Substitutions in a nanobody directed at an OmpR family response regulator

The target is a DNA-binding response regulator of the OmpR family, and the sequence used may represent a single domain. The site comprises one face of a helix, together with a nearby loop and the start of the helix that follows it.

Target sequence: MPETQVKPKVLVADDERVIADTLAIILNQSGFEATAVYSGEKAVETAKTLKPDMLISDVIMTDLNGIDAAIKIRALLPSCKILLFSGQAATADLLDRARVQGHEFEILAKPVHPQDLLARLRS

Starting nanobody (VHH, 116 residues): QLQLVESGGGLVQAGGSMRLSCAASGSISGLDFGWHRQAPGKQRELVAAIMPGGAAYDDSVKGRFTISRDNTKNTVYLQMNSLKVEDTAVYYCARPPFTSPPRTYWGQGTQVTVSS

The predicted pose of the binder on its target:
Amino acid sequence: MPETQVKPKVLVADDERVIADTLAIILNQSGFEATAVYSGEKAVETAKTLKPDMLISDVIMTDLNGIDAAIKIRALLPSCKILLFSGQAATADLLDRARVQGHEFEILAKPVHPQDLLARLRS
Amino acid sequence: QLQLVESGGGLVQAGGSMRLSCAASGSISGLDFGWHRQAPGKQRELVAAIMPGGAAYDDSVKGRFTISRDNTKNTVYLQMNSLKVEDTAVYYCARPPFTSPPRTYWGQGTQVTVSS
Repeated sequence: MPETQVKPKVLVADDERVIADTLAIILNQSGFEATAVYSGEKAVETAKTLKPDMLISDVIMTDLNGIDAAIKIRALLPSCKILLFSGQAATADLLDRARVQGHEFEILAKPVHPQDLLARLRS
Repeated sequence: QLQLVESGGGLVQAGGSMRLSCAASGSISGLDFGWHRQAPGKQRELVAAIMPGGAAYDDSVKGRFTISRDNTKNTVYLQMNSLKVEDTAVYYCARPPFTSPPRTYWGQGTQVTVSS
């Protein structure tokens, strides 16, 4: 079978390790090349070398939140597709502040189901 | 709310086999499921997931474990072959909405103990 097809590279950031690792495993067996990281700062650092085609990130993380990480990654990789996981009430103020600064992001509302995630990445 | 109950764990010798069952309180057709495990002192980790489009496995169990489903019995299975001492853990069946606290969606699990 052909192994010449280039898989899209996906960076998954969530400070809950079980979640990040679970999504990466599912993505790796669903036609993507996924890498999990567990903080916003590590996401930015990793993006510099990995140069992912897509970032999937939780918004609420303890070091650098997912919105600030996404802003930095967009500056480094303007064509990177970015999806943020949002709990709506917990993240509304952060999203509003980013929007005022000119940054809008595609949002996946929690809870995130793998089939919905895969559909969104493939669109 | 769909309720999930794990069963089928126990003591097994290394190299042996065991099948875990996850009985659901209602229809499982079209739904995603995961088997997770937690060894003492370690974080809970995904072992296998089943989706309408296929299955995914952690590298540590790939080729040894098989996740499957029987929609007519509303049951998800984990067939575990070539068991290793490192597979010793409590095994949990769950719907994989990964964005809520994991404890909220976890049952009691079923203990698997692999002896050398």

All structures and effects described here come from computation, not from experiment. Residues are numbered sequentially along each chain rather than by an antibody scheme. Each mutant is made from, and compared with, the parent sequence, meaning the best design up to that point.

Mutant 1. After Phe98Tyr in CDR3, the binder is predicted to lose affinity relative to the starting sequence. The change adds a hydroxyl to the ring, but neither version can be placed reliably on the target, so contacts cannot explain the loss.

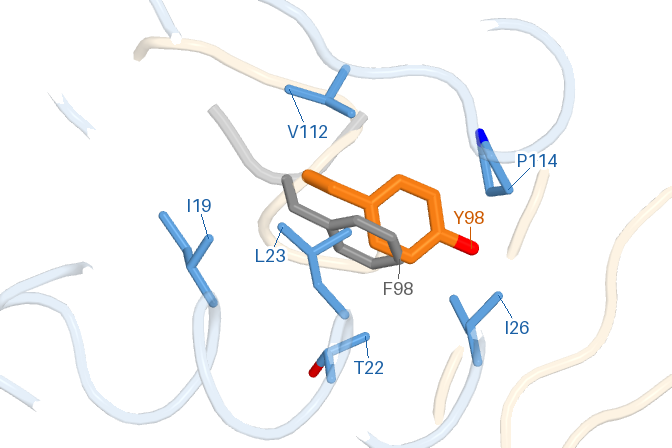
Phe98Tyr, with the old side chain in gray, the new one in orange, and target Ile19, Thr22, Leu23, Ile26, Val112 and Pro114 in blue. In every panel, a dashed line is a polar contact in that particular model; the text follows the consensus of the predictions, so the two can differ.

Mutant 2. With Tyr57Arg/Phe98Asp, in CDR2 and CDR3, predicted binding goes down. Two aromatic side chains become charged. The binding mode remains uncertain, and the two effects cannot be separated.

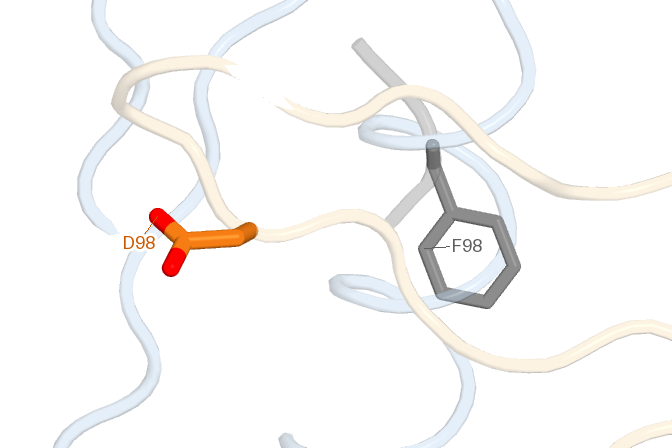
Phe98Asp, with the parent superposed on the mutant's pose and no target residue near enough to draw.

Mutant 3. The binder bearing Gly53Asn/Tyr57Arg, both in CDR2, is expected to engage the target less tightly than the parent sequence does. Arg57 is shared with mutant 2 but is not tested alone, and there are no dependable contacts to interpret.

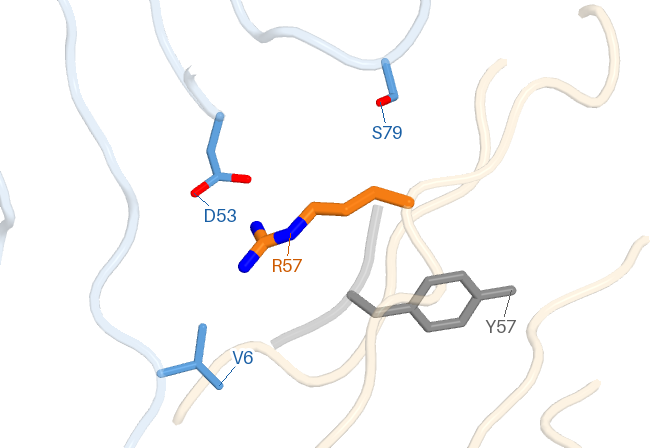
Tyr57Arg near target Val6, Asp53 and Ser79, with the parent superposed on the mutant's pose.

Mutant 4. As for Met51Tyr in CDR2, the modelled binder holds the target far more tightly. A well-defined complex now emerges, in which Tyr51 lies against target Ile26, Pro114 and Gln115. The ring may settle between the two helices more readily than flexible methionine does. This mutant becomes the parent sequence.

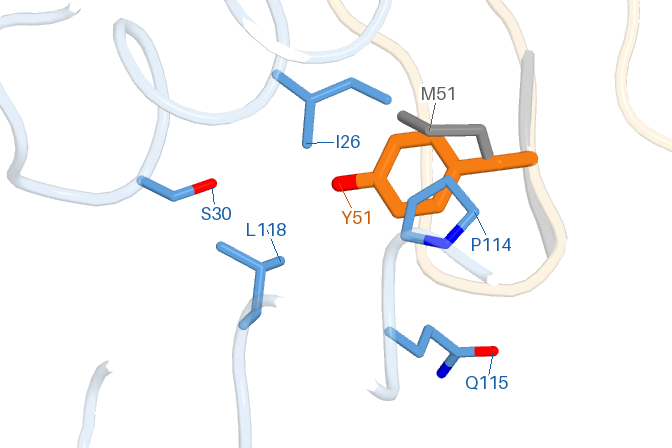
Met51Tyr near target Ile26, Pro114 and Gln115, with the parent superposed on the mutant's pose.

Mutant 5. After Tyr51Lys/Ala55Val in CDR2, the binder shows a large predicted loss in affinity. In the parent, Tyr51 covers target Ile26 and Pro114, and Ala55 makes a backbone hydrogen bond to target Gln29. The mutant has no dependable placement. A charge probably suits that nonpolar patch poorly, although valine may also contribute.

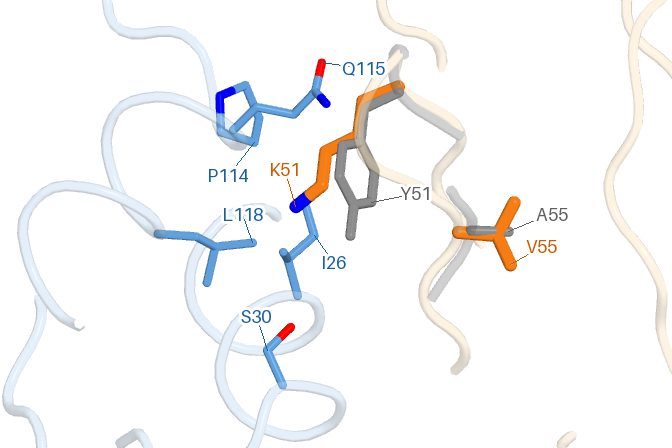
Tyr51Lys/Ala55Val superposed on the parent's pose, near target Ile26, Ser30, Pro114 and Gln115.

Mutant 6. With Gly53Ala/Phe98Leu, in CDR2 and CDR3, computed binding falls. Position 53 loses its backbone hydrogen bond to target Gln115. Leu98 keeps much of the phenylalanine's packing and reaches target Ile26, but gives up target Ile19 and a main-chain hydrogen bond with target Val112. The binder also shifts, losing hydrogen bonds to target Glu16 and Gln29. Either change could be responsible.

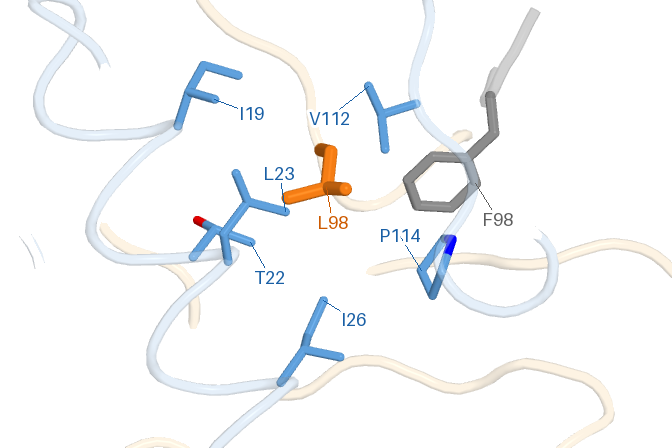
Phe98Leu near target Ile19, Thr22, Leu23, Ile26, Val112 and Pro114, with the parent superposed on the mutant's pose.

Mutant 7. The binder bearing Thr104Phe in CDR3 is predicted to engage the target less tightly. Both side chains touch target Val18, but phenylalanine cannot reproduce threonine's hydrogen bond to target Glu16. The binder moves, perhaps to accommodate the ring. Its Asp32 gains a hydrogen bond to target His113, while its Ala55 loses the one to target Gln29.

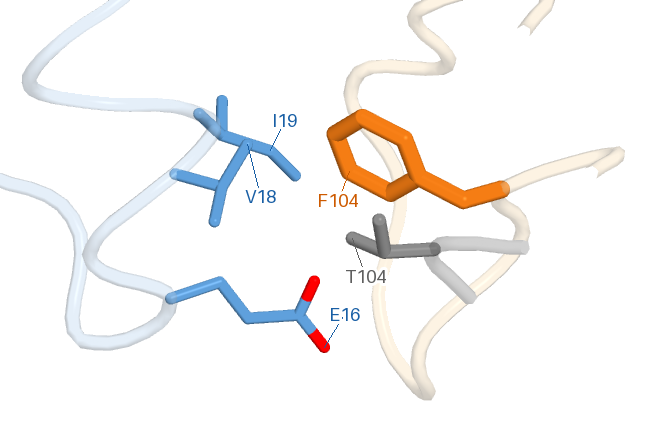
Thr104Phe with target Glu16, Val18 and Ile19.

Mutant 8. As for Gly53Tyr in CDR2, the modelled binder holds the target far more loosely. Gly53 makes a backbone hydrogen bond to target Gln115, whereas the mutant has no well-defined binding mode. The loop may need glycine's flexibility or small size here.

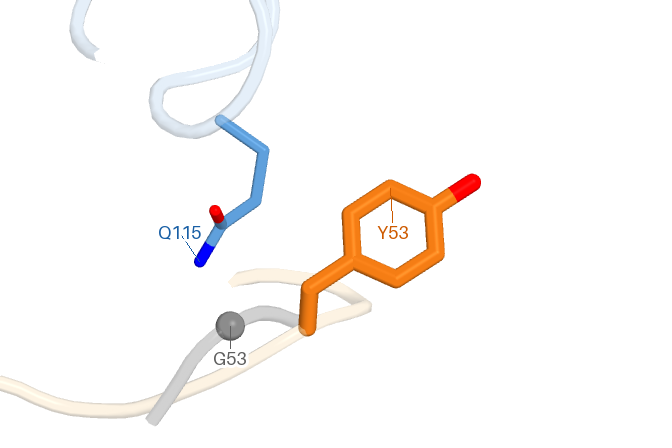
Gly53Tyr with target Gln115.

Mutant 9. After Ala55His in CDR2, the binder is expected to lose affinity. The backbone hydrogen bond to target Gln29 disappears, and histidine finds no lasting partner. The larger side chain may disturb how the loop meets the helix, outweighing packing gained elsewhere.

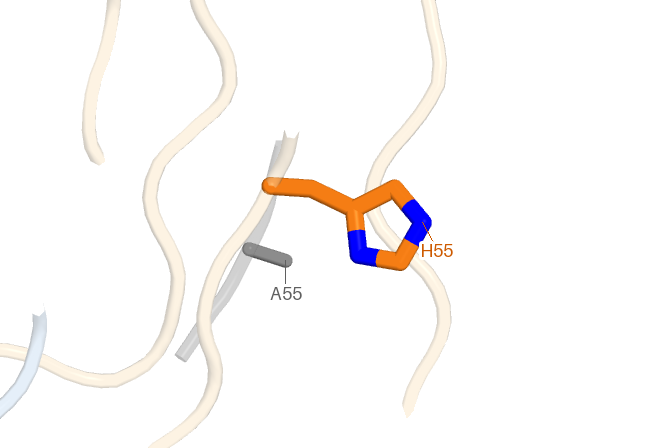
Ala55His, with no target residue near enough to draw.

Mutant 10. With Thr99Lys in CDR3, predicted binding drops sharply. Threonine only grazes target Pro111, and lysine makes no consistent contact. Elsewhere, binder Ala55 loses its hydrogen bond to target Gln29, but these small differences do not account for so large an effect.

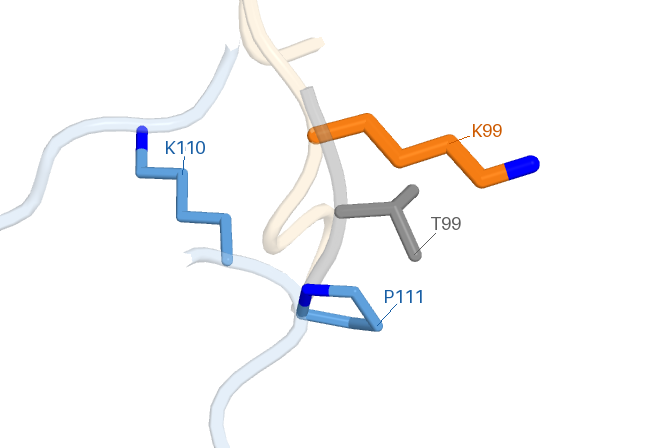
Thr99Lys with target Lys110 and Pro111.

Mutant 11. The binder bearing Ala49Tyr in CDR2 is computed to engage the target much less tightly. Ala49 lightly touches target Thr22 and Ile25, and the mutant cannot be placed with confidence. There is probably too little room against the helix for a ring.

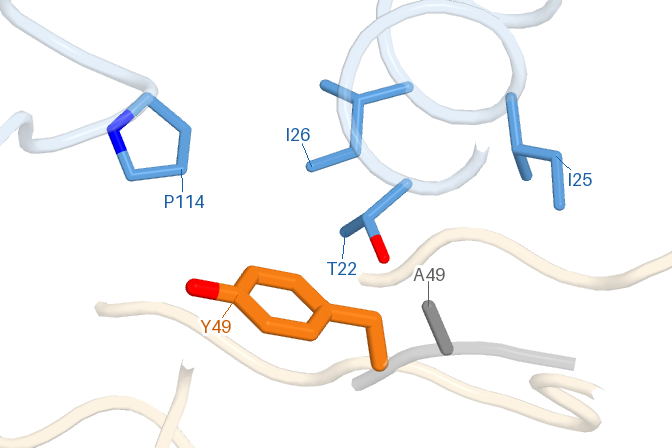
Ala49Tyr with target Thr22, Ile25, Ile26 and Pro114.

Mutant 12. As for Thr104Leu in CDR3, the predicted hold on the target is looser. Leucine keeps the contact with target Val18 but loses the hydrogen bond to target Glu16. Together with mutant 7, this suggests that a small polar residue suits the position better than a larger hydrophobic one.

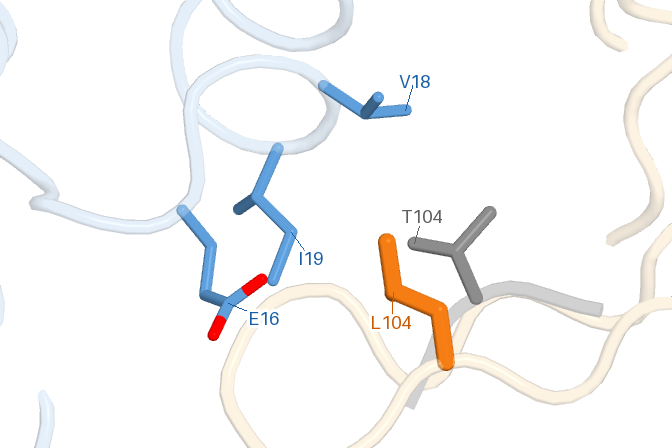
Thr104Leu with target Glu16, Val18 and Ile19.

Mutant 13. After Ala56Tyr in CDR2, the binder shows a large loss in computed affinity. Ala56 sits against target Ile25, Ile26 and Gln29, and with tyrosine the complex becomes ill-defined. Crowding against the helix is again a likely cause.

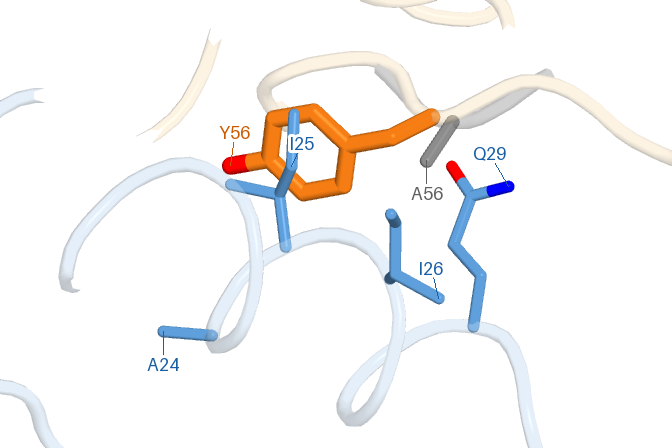
Ala56Tyr superposed on the parent's pose, near target Ala24, Ile25, Ile26 and Gln29.

Mutant 14. With Pro96Leu in CDR3, predicted binding goes up. Proline rests against target Val18, whereas leucine only brushes target Val18 and Thr22. Binder His36 also loses contact with target Val18, and binder Thr104 its hydrogen bond to target Glu16. The contacts therefore do not explain the gain, though freeing the backbone from proline's constraint might. Leu96 joins Tyr51 in the parent sequence.

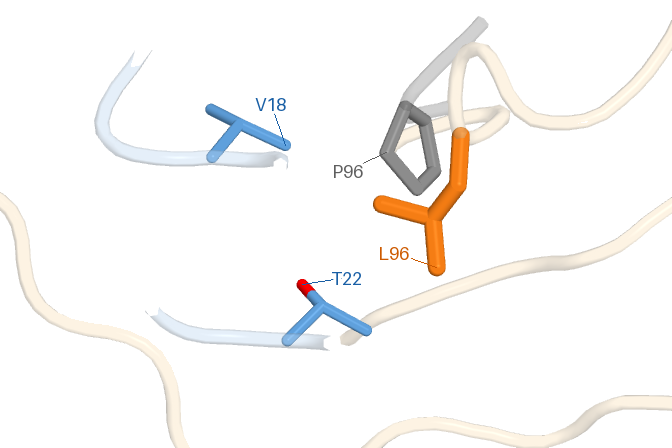
Pro96Leu with target Val18 and Thr22.

Mutant 15. The binder bearing Tyr51Val/Ala56Ser in CDR2 is expected to engage the target more tightly. Val51 keeps target Ile26 but no longer reaches target Pro114, while Ser56, like alanine, lies against target Ile25 and Ile26. Binder Asp32 gains a hydrogen bond and packing with target His113, and binder Phe98 exchanges target Val112 for His113. A smaller residue at 51 may let the target loop approach differently, but neither change is isolated. Both are carried forward.

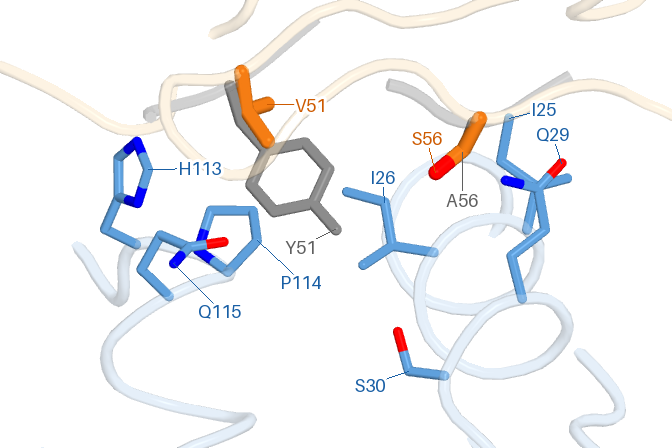
Tyr51Val/Ala56Ser with target Ile25, Ile26, Gln29, His113 and Pro114.

Mutant 16. As for Ala49Gln in CDR2, the modelled binder holds the target far more loosely. Alanine's marginal contacts with target Thr22 and Ile25 give way to an uncertain binding mode. Since glutamine and tyrosine fare alike, size is the probable obstacle.

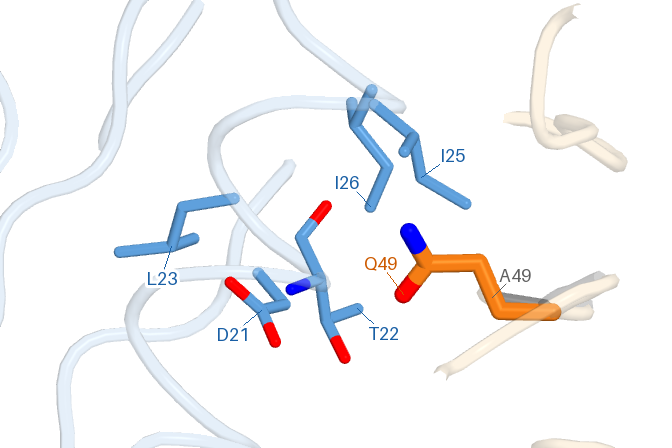
Ala49Gln superposed on the parent's pose, near target Asp21, Thr22, Leu23, Ile25 and Ile26.

Mutant 17. After Pro102Trp in CDR3, the binder is predicted to lose affinity. Tryptophan lies against target Pro111, which proline scarcely reaches. The added contact does not explain the loss, which may instead reflect a role for proline in shaping the loop.

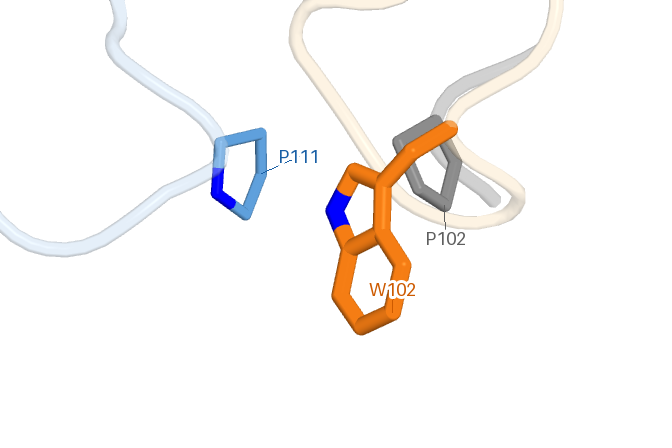
Pro102Trp with target Pro111.

The best design overall is mutant 15, which differs from the start by Met51Val/Ala56Ser/Pro96Leu. It is predicted to bind far better than the starting sequence, and its interface is modelled with confidence.

Final sequence: QLQLVESGGGLVQAGGSMRLSCAASGSISGLDFGWHRQAPGKQRELVAAIVPGGASYDDSVKGRFTISRDNTKNTVYLQMNSLKVEDTAVYYCARLPFTSPPRTYWGQGTQVTVSS

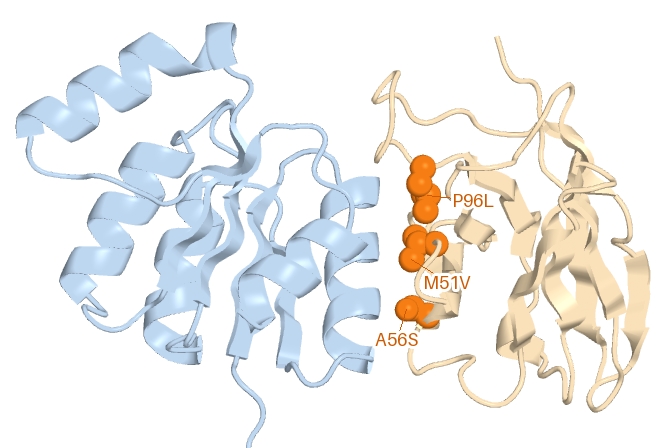
The final complex, with the target in pale blue, the binder in pale orange and side chains that differ from the start as orange spheres.

The predictions favor a binder that covers the site's nonpolar surface and places hydrogen bonds around it. At the center, binder Phe98 spans target Ile19, Thr22, Leu23, His113 and Pro114, and no mutant replacing it improves on its parent. Along the helix, binder Thr104 and Trp106 cover target Val18, binder Pro97 meets target Ile19, and framework Leu46 lies across target Asp21, Thr22 and Ile25. Binder position 51 favors an uncharged side chain that can rest on target Ile26, either tyrosine or, alongside Ser56, valine. Hydrogen bonds join binder Asp32 to target His113 and framework Gln43 to target Arg17, and binder Ala55 and Tyr57 make backbone hydrogen bonds to target Gln29.

Elsewhere in the binder, the predictions favor small CDR2 residues (Ala49, Gly53, Ala55, and serine or alanine at 56) and, in CDR3, leucine over proline at 96. They disfavor bulk at those small positions, lysine at 99, tryptophan at 102 and large hydrophobic residues at 104. Charges at 51, 57 and 98 also appear unfavorable, although that evidence comes only from double mutants.